# Side-chain changes in a nanobody against a Bacillales post-transcriptional regulator

The starting nanobody covered a largely helical surface of a post-transcriptional regulator from Bacillales, where aromatic and aliphatic side chains lay among charged ones. All structures and changes in binding were predicted, and none was measured.

Target sequence: MESKYNSKLKKQQERELLDEYHKLVTEQALEPLYQSFIEWKQGELPYFELTERIHLFHKKNQEIYKDFEYTGRQELVLLAKMKLGRLTKEEILEYSWLLERWGYEDNNS

Starting nanobody: QVQLVESGGGLVQVGGSLRLSCVVSGSFFEYAVVGWYRQAPGKRREMVADINAFGKTKYAGSVKGRFTISRDNAKKTSYLQMNNVKPEDTGVYYCRLELLSEYWGQGTQVTVSS

Computed backbone of the complex, before any changes:
């Protein structure tokens, strides 16, 4: 009973983690577009350049969706933890070989 | 699924140069190890070069000093600059991406002629 409950809790927590990382990545891509809208409204950006920046964001967002959809669950969870600063000591130890390959450095040794 | 598309292969004269490109979609490219492998007819696929997320590179001894691997994370693209090519560089060149799993492109042919 507790094992089944803990498994459901872990899956819920992983889903929330991935949603948080997806939100972070998407909002980072949105920020340049928001700035472009400000520039256009101030008369500093022509309308046709703004429409191009909307198009570029749409392409970027399609790539973000593919990144989150196509990346394997285990590696996506690990990446999200790495980027959000939520790797445990145990996870760093267990996956040190992989994190090292990804360019992760946990401070100077 | 994750897609890797190589381009830039073709015929090149001995001593010449060629630049290969690999465009990736559907993966977190910026954190992956990206590499180039090659296979000549009748031989095993061999590592040529790879580059990790921090830009650290490794090269096969046979290409060291002649080939340069690089990456452009904004374009999700890896490049292999092949200089001073030799007949033994002839083969199909494959792009490889490794996050946890590994993914391969379809390959691009490089033929070195005298």
């Amino acid at each position: 009973m507790e094992s089944k409950y803990n498994s459901k809790l872990k899956k819920q927590q992983e889903r929330e983690l991935l949603d948080e990382y997806h939100k972070l990545v998407t909002e980072q891509a949105l920020e340049p577009l928001y700035q472009s809208f400000i520039e256009w409204k101030q008369g500093e950006l022509p309308y046709f350049e703004l429409t191009e920046r909307i198009h570029l964001f749409h392409k970027k967002n399609q790539e973000i969706y593919k990144d989150f959809e196509y990346t394997g669950r285990q590696e996506l969870v690990l990446l999200a933890k790495m980027k959000l600063g939520r790797l445990t000591k145990e996870e760093i130890l267990e996956y040190s070989w992989l994190l090292e390959r990804w360019g992760y450095e946990d401070n100077n040794s | 699924q994750v897609q890797l598309v190589e381009s830039g292969g073709g015929l090149v004269q001995v001593g010449g140069s060629l630049r290969l490109s690999c465009v990736v979609s559907g993966s977190f490219f910026e954190y992956a190890v990206v590499g180039w492998y090659r296979q000549a007819p009748g031989k095993r696929r061999e590592m040529v070069a790879d580059i990790n997320a921090f830009g650290k590179t490794k090269y096969a001894g046979s290409v060291k000093g002649r080939f340069t691997i690089s990456r452009d994370n904004a374009k999700k693209t890896s490049y292999l600059q092949m200089n001073n090519v030799k007949p033994e560089d002839t083969g199909v060149y494959y792009c490889r991406l490794e996050l946890l799993s590994e993914y391969w492109g379809q390959g691009t042919q490089v033929t070195v002629s005298s």

Numbering runs sequentially along each chain, without an antibody scheme. The binder's CDR1 met a hydrophobic patch around target Y21, F68 and L79, CDR3 reached target E75, R101 and W102, and framework K76 formed salt bridges with target E63 and D67. Each variant was built on and compared with the baseline, the best design up to that point.

## Y31R, N52H and E98D

Together, Y31R, N52H and E98D produced much looser predicted binding than the baseline. Binder Y31 had rested against target L79, M82 and K83, and binder E98 had paired with target R101, while N52 had no stable partner. The variant could not be placed reliably, but arginine beside a lysine and a shortened acid were plausible liabilities.

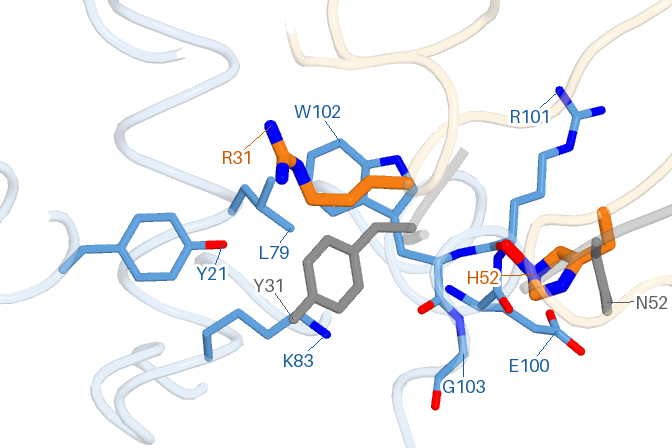
Y31R and N52H near target L79, K83 and W102, with old side chains gray, new ones orange and target residues blue. Each close-up shows one of several predicted models, with close polar atoms joined by dashes; the description keeps to bonds found in a majority of the models.

## Y31Q, N52D and Y103R

Next to the baseline, the Y31Q, N52D and Y103R variant was predicted to bind far worse. It removed the ring at binder position 31 and the tyrosine that hydrogen-bonded to target E75. Its position was uncertain, leaving the cause unresolved.

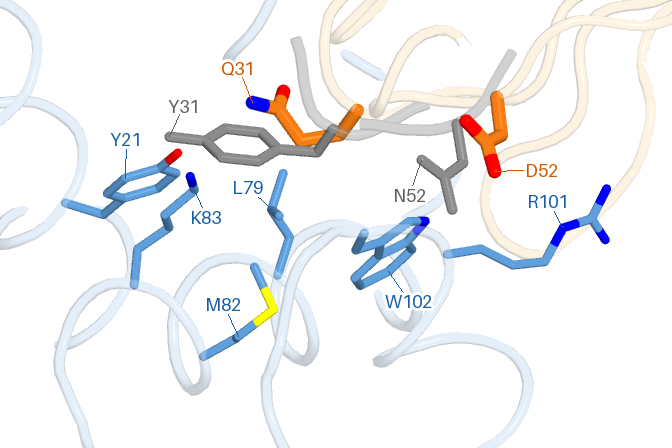
Y31Q and N52D near target L79, K83 and W102.

## G26A and L100T

When the binder carried G26A and L100T, its computed affinity fell sharply. Binder G26 had skimmed the target around D67, and L100 had contacted target Q74, E75, W97 and L98. No dependable complex emerged, although either change could have restricted its loop's backbone.

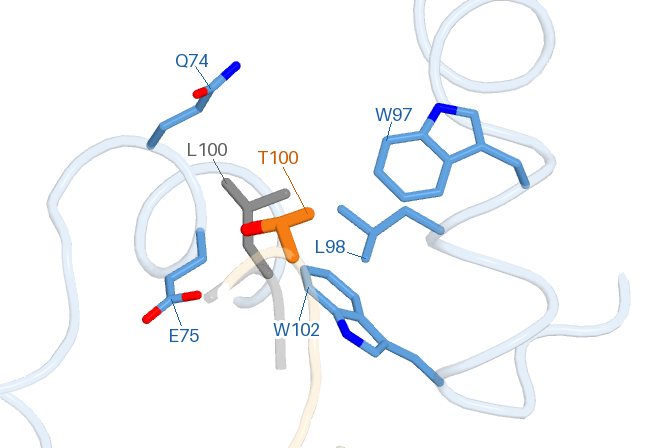
L100T laid onto the baseline pose, near target E75, W97 and L98.

## Y31L, K56R and L100S

For Y31L, K56R and L100S, the prediction was greatly weakened binding. Binder K56 had lacked a lasting contact, whereas the other two changes replaced residues touching the target. Without a trustworthy model, their effects could not be separated.

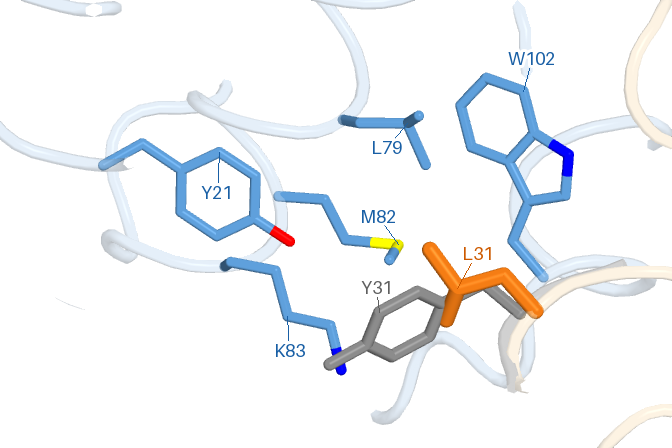
Y31L near target L79, M82 and K83.

## F54K, L99R and Y103R

Given F54K, L99R and Y103R, the variant was expected to fall short of the baseline. Binder F54 had leaned on target G103, and binder L99 on target E75, L79 and W102. The arrangement was uncertain, but positive charges may have suited these partly nonpolar sites poorly.

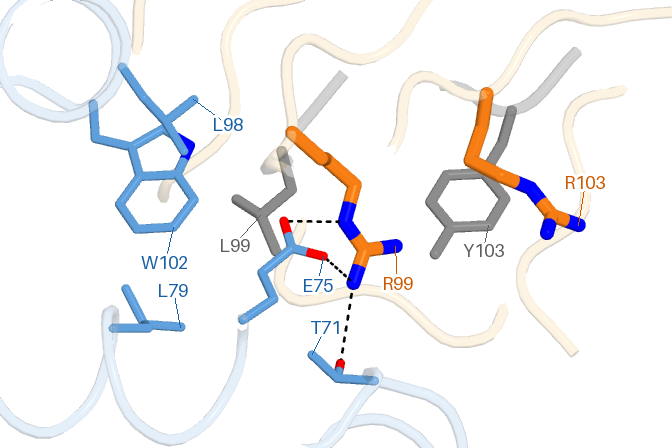
L99R and Y103R near target E75, L79 and W102.

## Y31K and L100D

Y31K with L100D produced far looser modelled binding. No reliable placement was found. In the baseline geometry, the lysine would have approached target K83 and the aspartate target E75, suggesting repulsion between like charges.

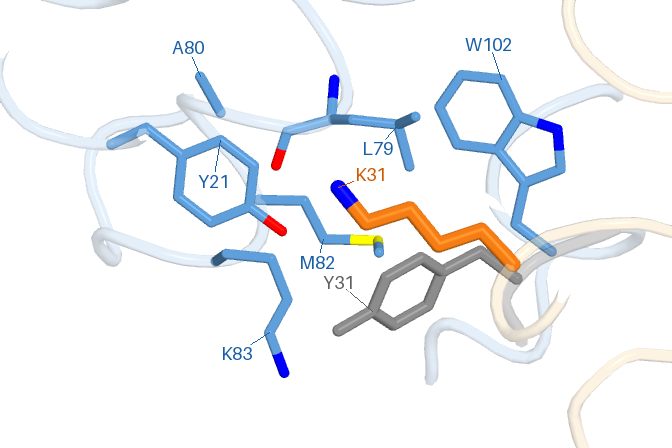
Y31K laid onto the baseline pose, near target L79, M82 and K83.

## G26L and Y31M

The G26L and Y31M variant was predicted to bind much worse than the baseline, with no clear docking position. Methionine kept binder position 31 hydrophobic but was more flexible than tyrosine, and leucine added bulk where glycine had lain close to the target.

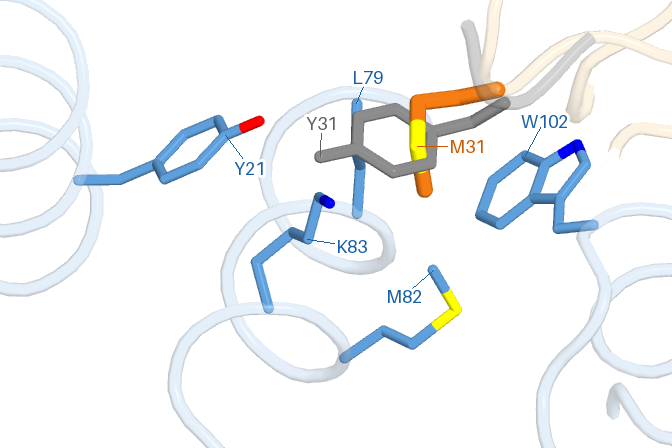
Y31M near target L79, M82 and K83.

## S27R and V33F

With S27R and V33F, predicted affinity dropped steeply. Binder S27 had bonded to target D67 through its backbone, and binder V33 had touched target R101. Both replacements were much larger, so crowding was possible, but the model was too uncertain to show it.

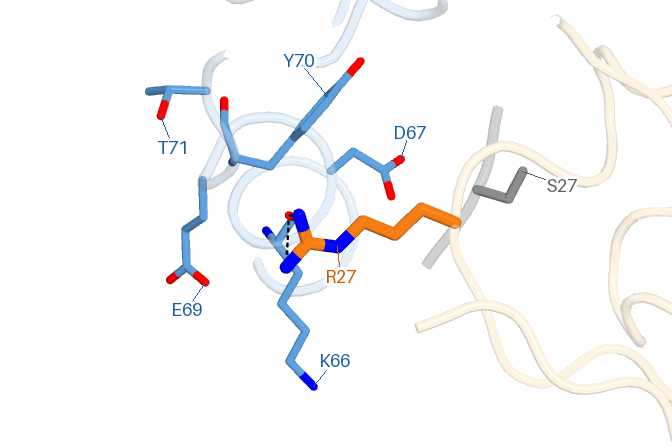
S27R near target K66, D67 and T71.

## E98Q and L100V

The computed result for E98Q and L100V was much weaker binding. Glutamine removed the charge that paired with target R101, and valine brought branching close to a binder backbone that had bonded to target E75. The new contacts could not be established.

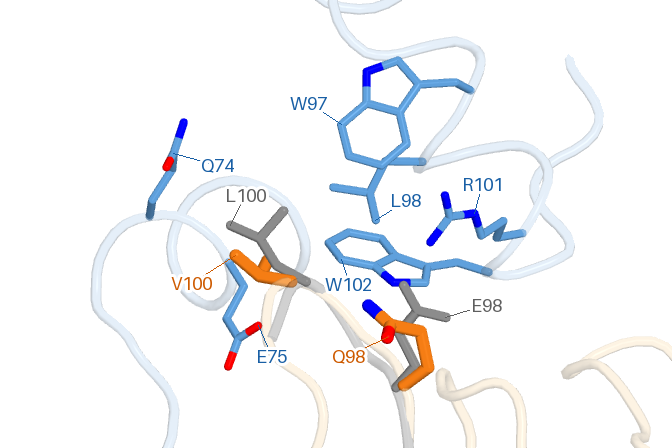
E98Q and L100V laid onto the baseline pose, near target E75, L98 and R101.

## Y31F and L100G

Given Y31F and L100G, the variant was expected to surpass the baseline, and both changes were carried forward. Binder F31 lost the hydrogen bond to target K83, but still contacted target L79, M82 and K83 and added W102. Binder G100 gave up leucine's packing and its backbone bond to target E75, while binder S101 gained a hydrogen bond to that glutamate. Glycine may have let CDR3 settle differently, although neither change was tested alone.

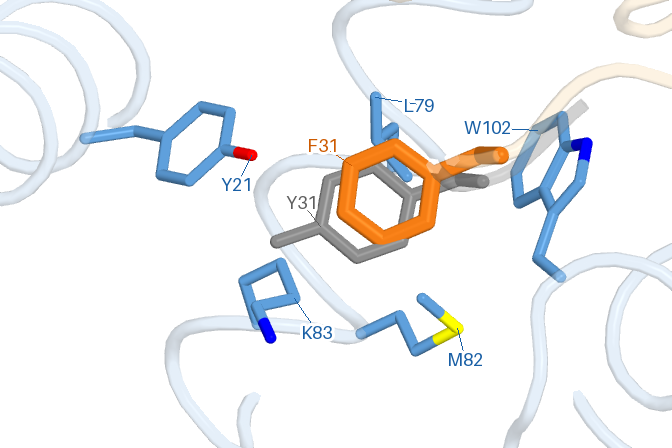
Y31F near target L79, M82, K83 and W102.

## F28W and F31A

F28W and F31A produced far looser predicted binding than the new baseline. Binder F28 had nestled among target Y21, D67, F68, T71, L76 and L79. The complex was poorly defined, but tryptophan may have overfilled that site while alanine removed neighboring packing.

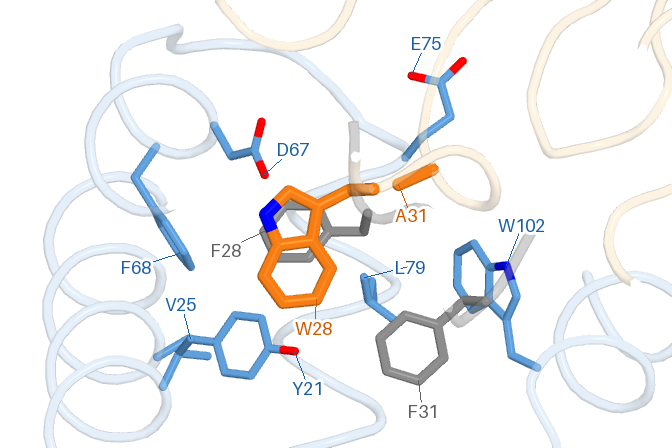
F28W and F31A near target Y21, F68, L79 and W102.

## F28L, F54Y and Y103N

Next to the baseline, the F28L, F54Y and Y103N variant bound far worse in the prediction. It lost the ring at binder position 28, altered the one touching target G103 and shortened a partner of target E75. No credible pose distinguished these effects.

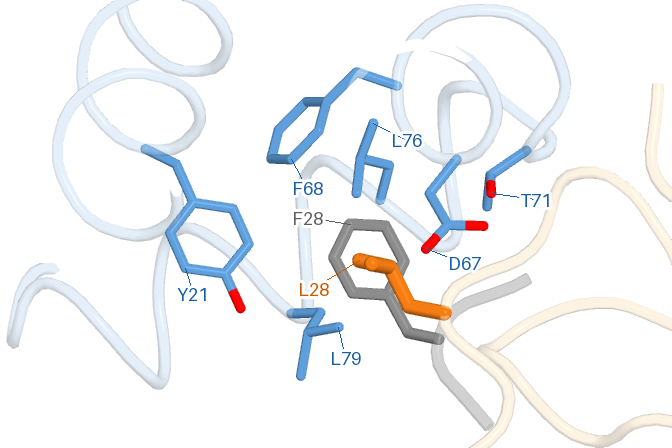
F28L near target Y21, F68 and L79.

## S27I and F31P

When the binder carried S27I and F31P, its computed affinity rose, and this variant became the baseline. Binder I27 kept the backbone bond to target D67 and added packing against target T71. Binder P31 retained target L79 and W102 but released M82 and K83.

Binder E30 now formed a salt bridge with target K83, and the binder's F28 backbone bonded to target T71, although binder Y103 lost its bond to target E75. Proline may have stiffened CDR1 in a favorable shape, but its contribution could not be separated from isoleucine's.

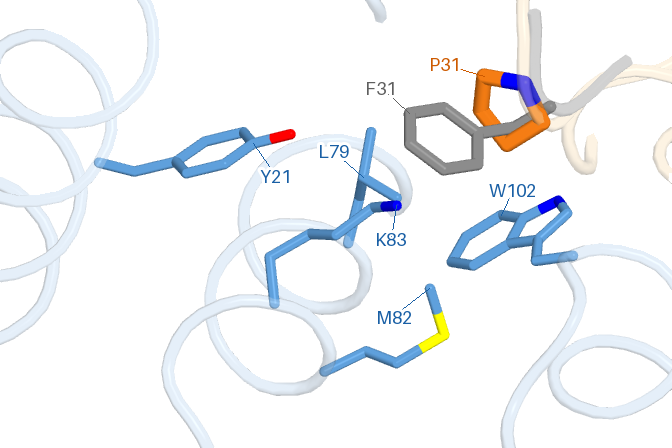
F31P near target L79, K83 and W102.

## A53V, F54N and E98S

For A53V, F54N and E98S, the prediction was improved binding, and all three were retained. Binder V53 sat against target W102, which alanine had only grazed. Binder N54 gave up the contact with target G103, and binder S98 replaced the salt bridge to target R101 with a hydrogen bond. Better nonpolar packing may have outweighed those losses.

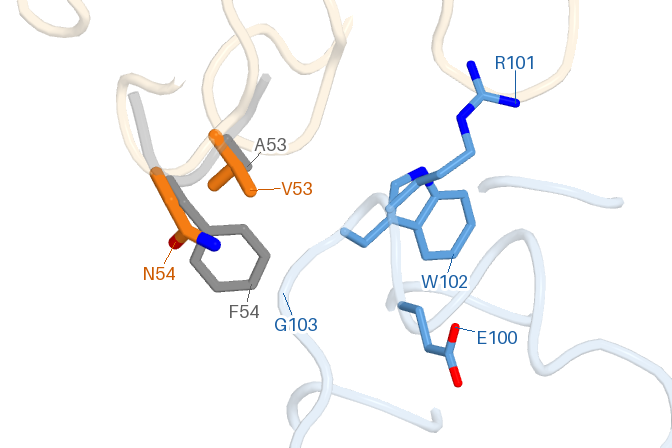
A53V and F54N near target R101, W102 and G103.

## V53E and L99I

Given V53E and L99I, the variant was expected to fall far short of the baseline. Binder E53 left target W102 for a salt bridge with target K83, which binder E30 lost. Binder I99 still touched target W102 but no longer bonded to it through the backbone. Binder S25 also lost a hydrogen bond to target E63, while binder V33 gained packing against target R101. The new salt bridge apparently only replaced an existing one, while the hold on the tryptophan loosened.

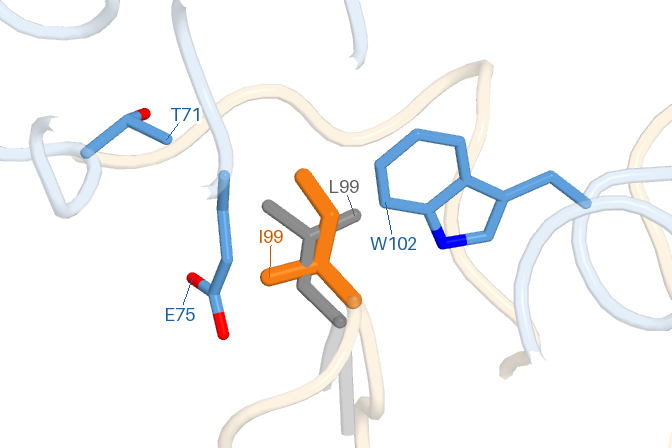
L99I near target T71, E75 and W102.

## G26S and S101T

G26S and S101T produced much looser modelled binding. Binder S26 gained a hydrogen bond to target D67, and binder T101 kept both bonds to target E75, but the nanobody shifted. Binder I27 moved from target T71 to D67 and F68, binder F28 lost target Y21, and binder S25 lost target E63. The displacement probably cost more than the added bond supplied.

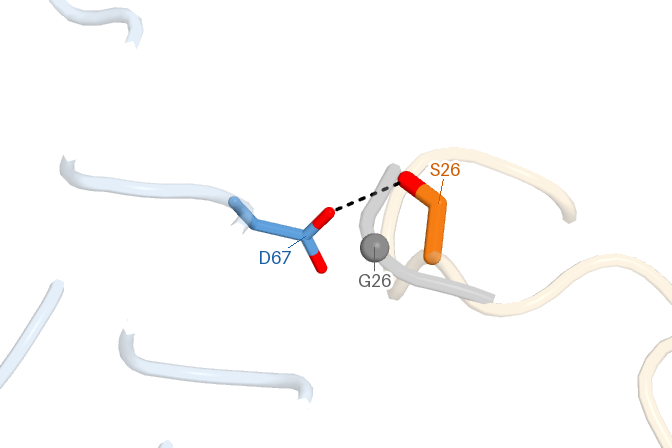
G26S beside target D67, with the old binder laid onto the new pose.

## F28Y, V33E and G100N

The F28Y, V33E and G100N variant was predicted to bind far worse than the baseline and could not be positioned reliably. Binder V33 and G100 had made only marginal contacts. Tyrosine's hydroxyl may have fitted poorly in the largely nonpolar site around target F68.

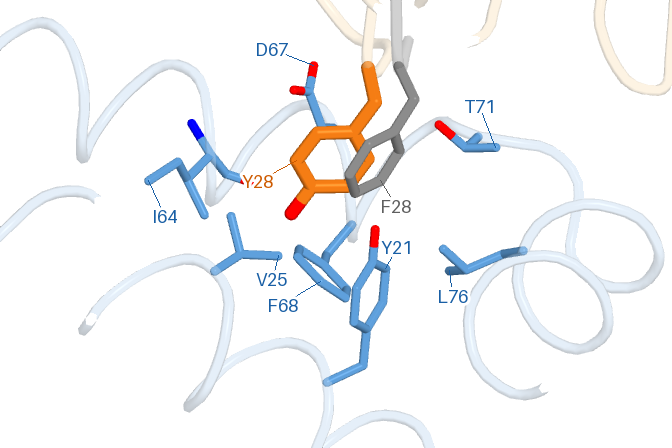
F28Y laid onto the baseline pose, near target Y21, F68 and L76.

## F28G and Y103N

With F28G and Y103N, predicted affinity fell heavily, and no dependable pose remained. Binder Y103 had by then only brushed target G72, so removal of the extensively packed F28 ring was the likelier cause.

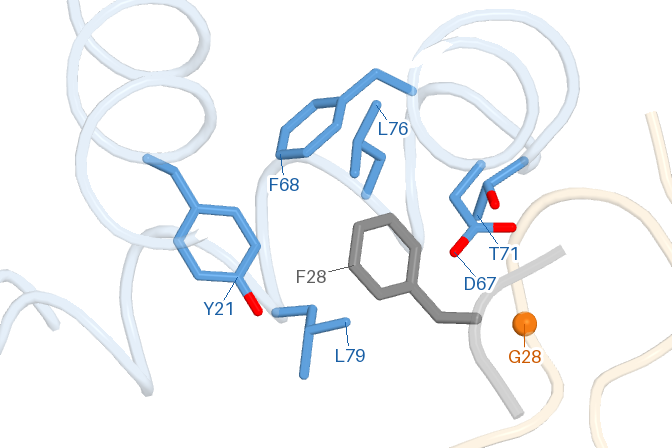
F28G laid onto the baseline pose, near target Y21, F68 and L79.

## G100D and S101Y

The computed result for G100D and S101Y was greatly weakened binding. The complex was unresolved, but aspartate would have placed a negative charge near target E75, and tyrosine replaced the small serine that had bonded to it.

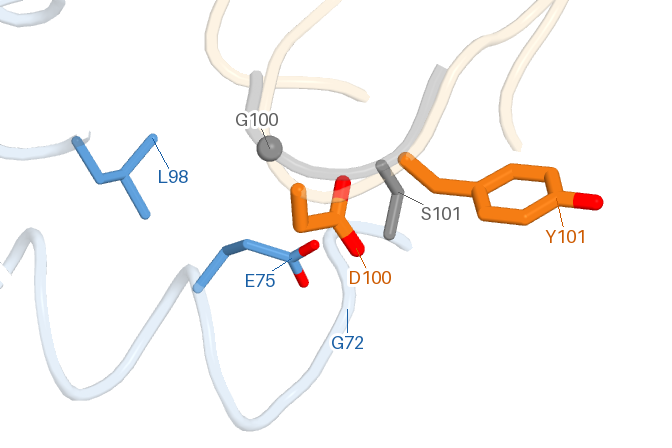
G100D and S101Y laid onto the baseline pose, near target G72, E75 and L98.

## What the predictions favored

The best design carried S27I, Y31P, A53V, F54N, E98S and L100G. It was predicted to bind far better than the starting nanobody, with a confidently modelled interface.

Final nanobody: QVQLVESGGGLVQVGGSLRLSCVVSGIFFEPAVVGWYRQAPGKRREMVADINVNGKTKYAGSVKGRFTISRDNAKKTSYLQMNNVKPEDTGVYYCRLSLGSEYWGQGTQVTVSS

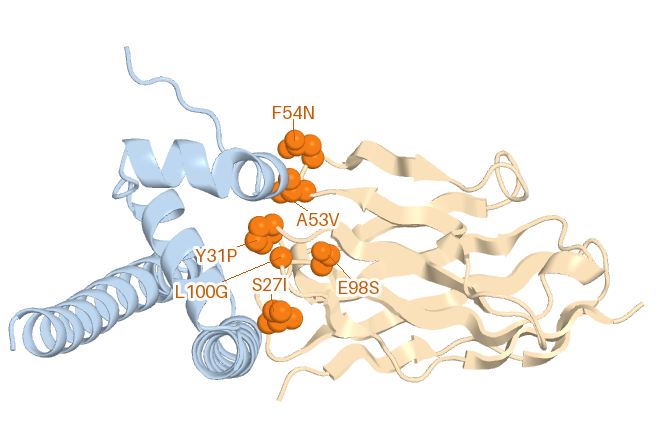
The final complex, with the target pale blue, the binder pale orange and side chains that differ from the start as orange spheres.

Because changes always came in groups, individual preferences remained inferences. The predictions favored phenylalanine at binder position 28, against target Y21, F68, L76 and L79, with isoleucine at binder position 27 against target T71. Target W102 was best served by compact nonpolar partners: binder P31, V53 and L99, the last also supplying a backbone hydrogen bond.

Around this core, the favored polar pairs were binder S25 with target E63, binder K76 with target E63 and D67, binder E30 with target K83, binder S98 with target R101, and binder S101 with target E75.

The predictions argued against replacing binder F28, adding side chains at binder G26 or G100, or placing charges at binder positions 31, 53 and 99. A new hydrogen bond or salt bridge was not favored when it came at the expense of existing packing.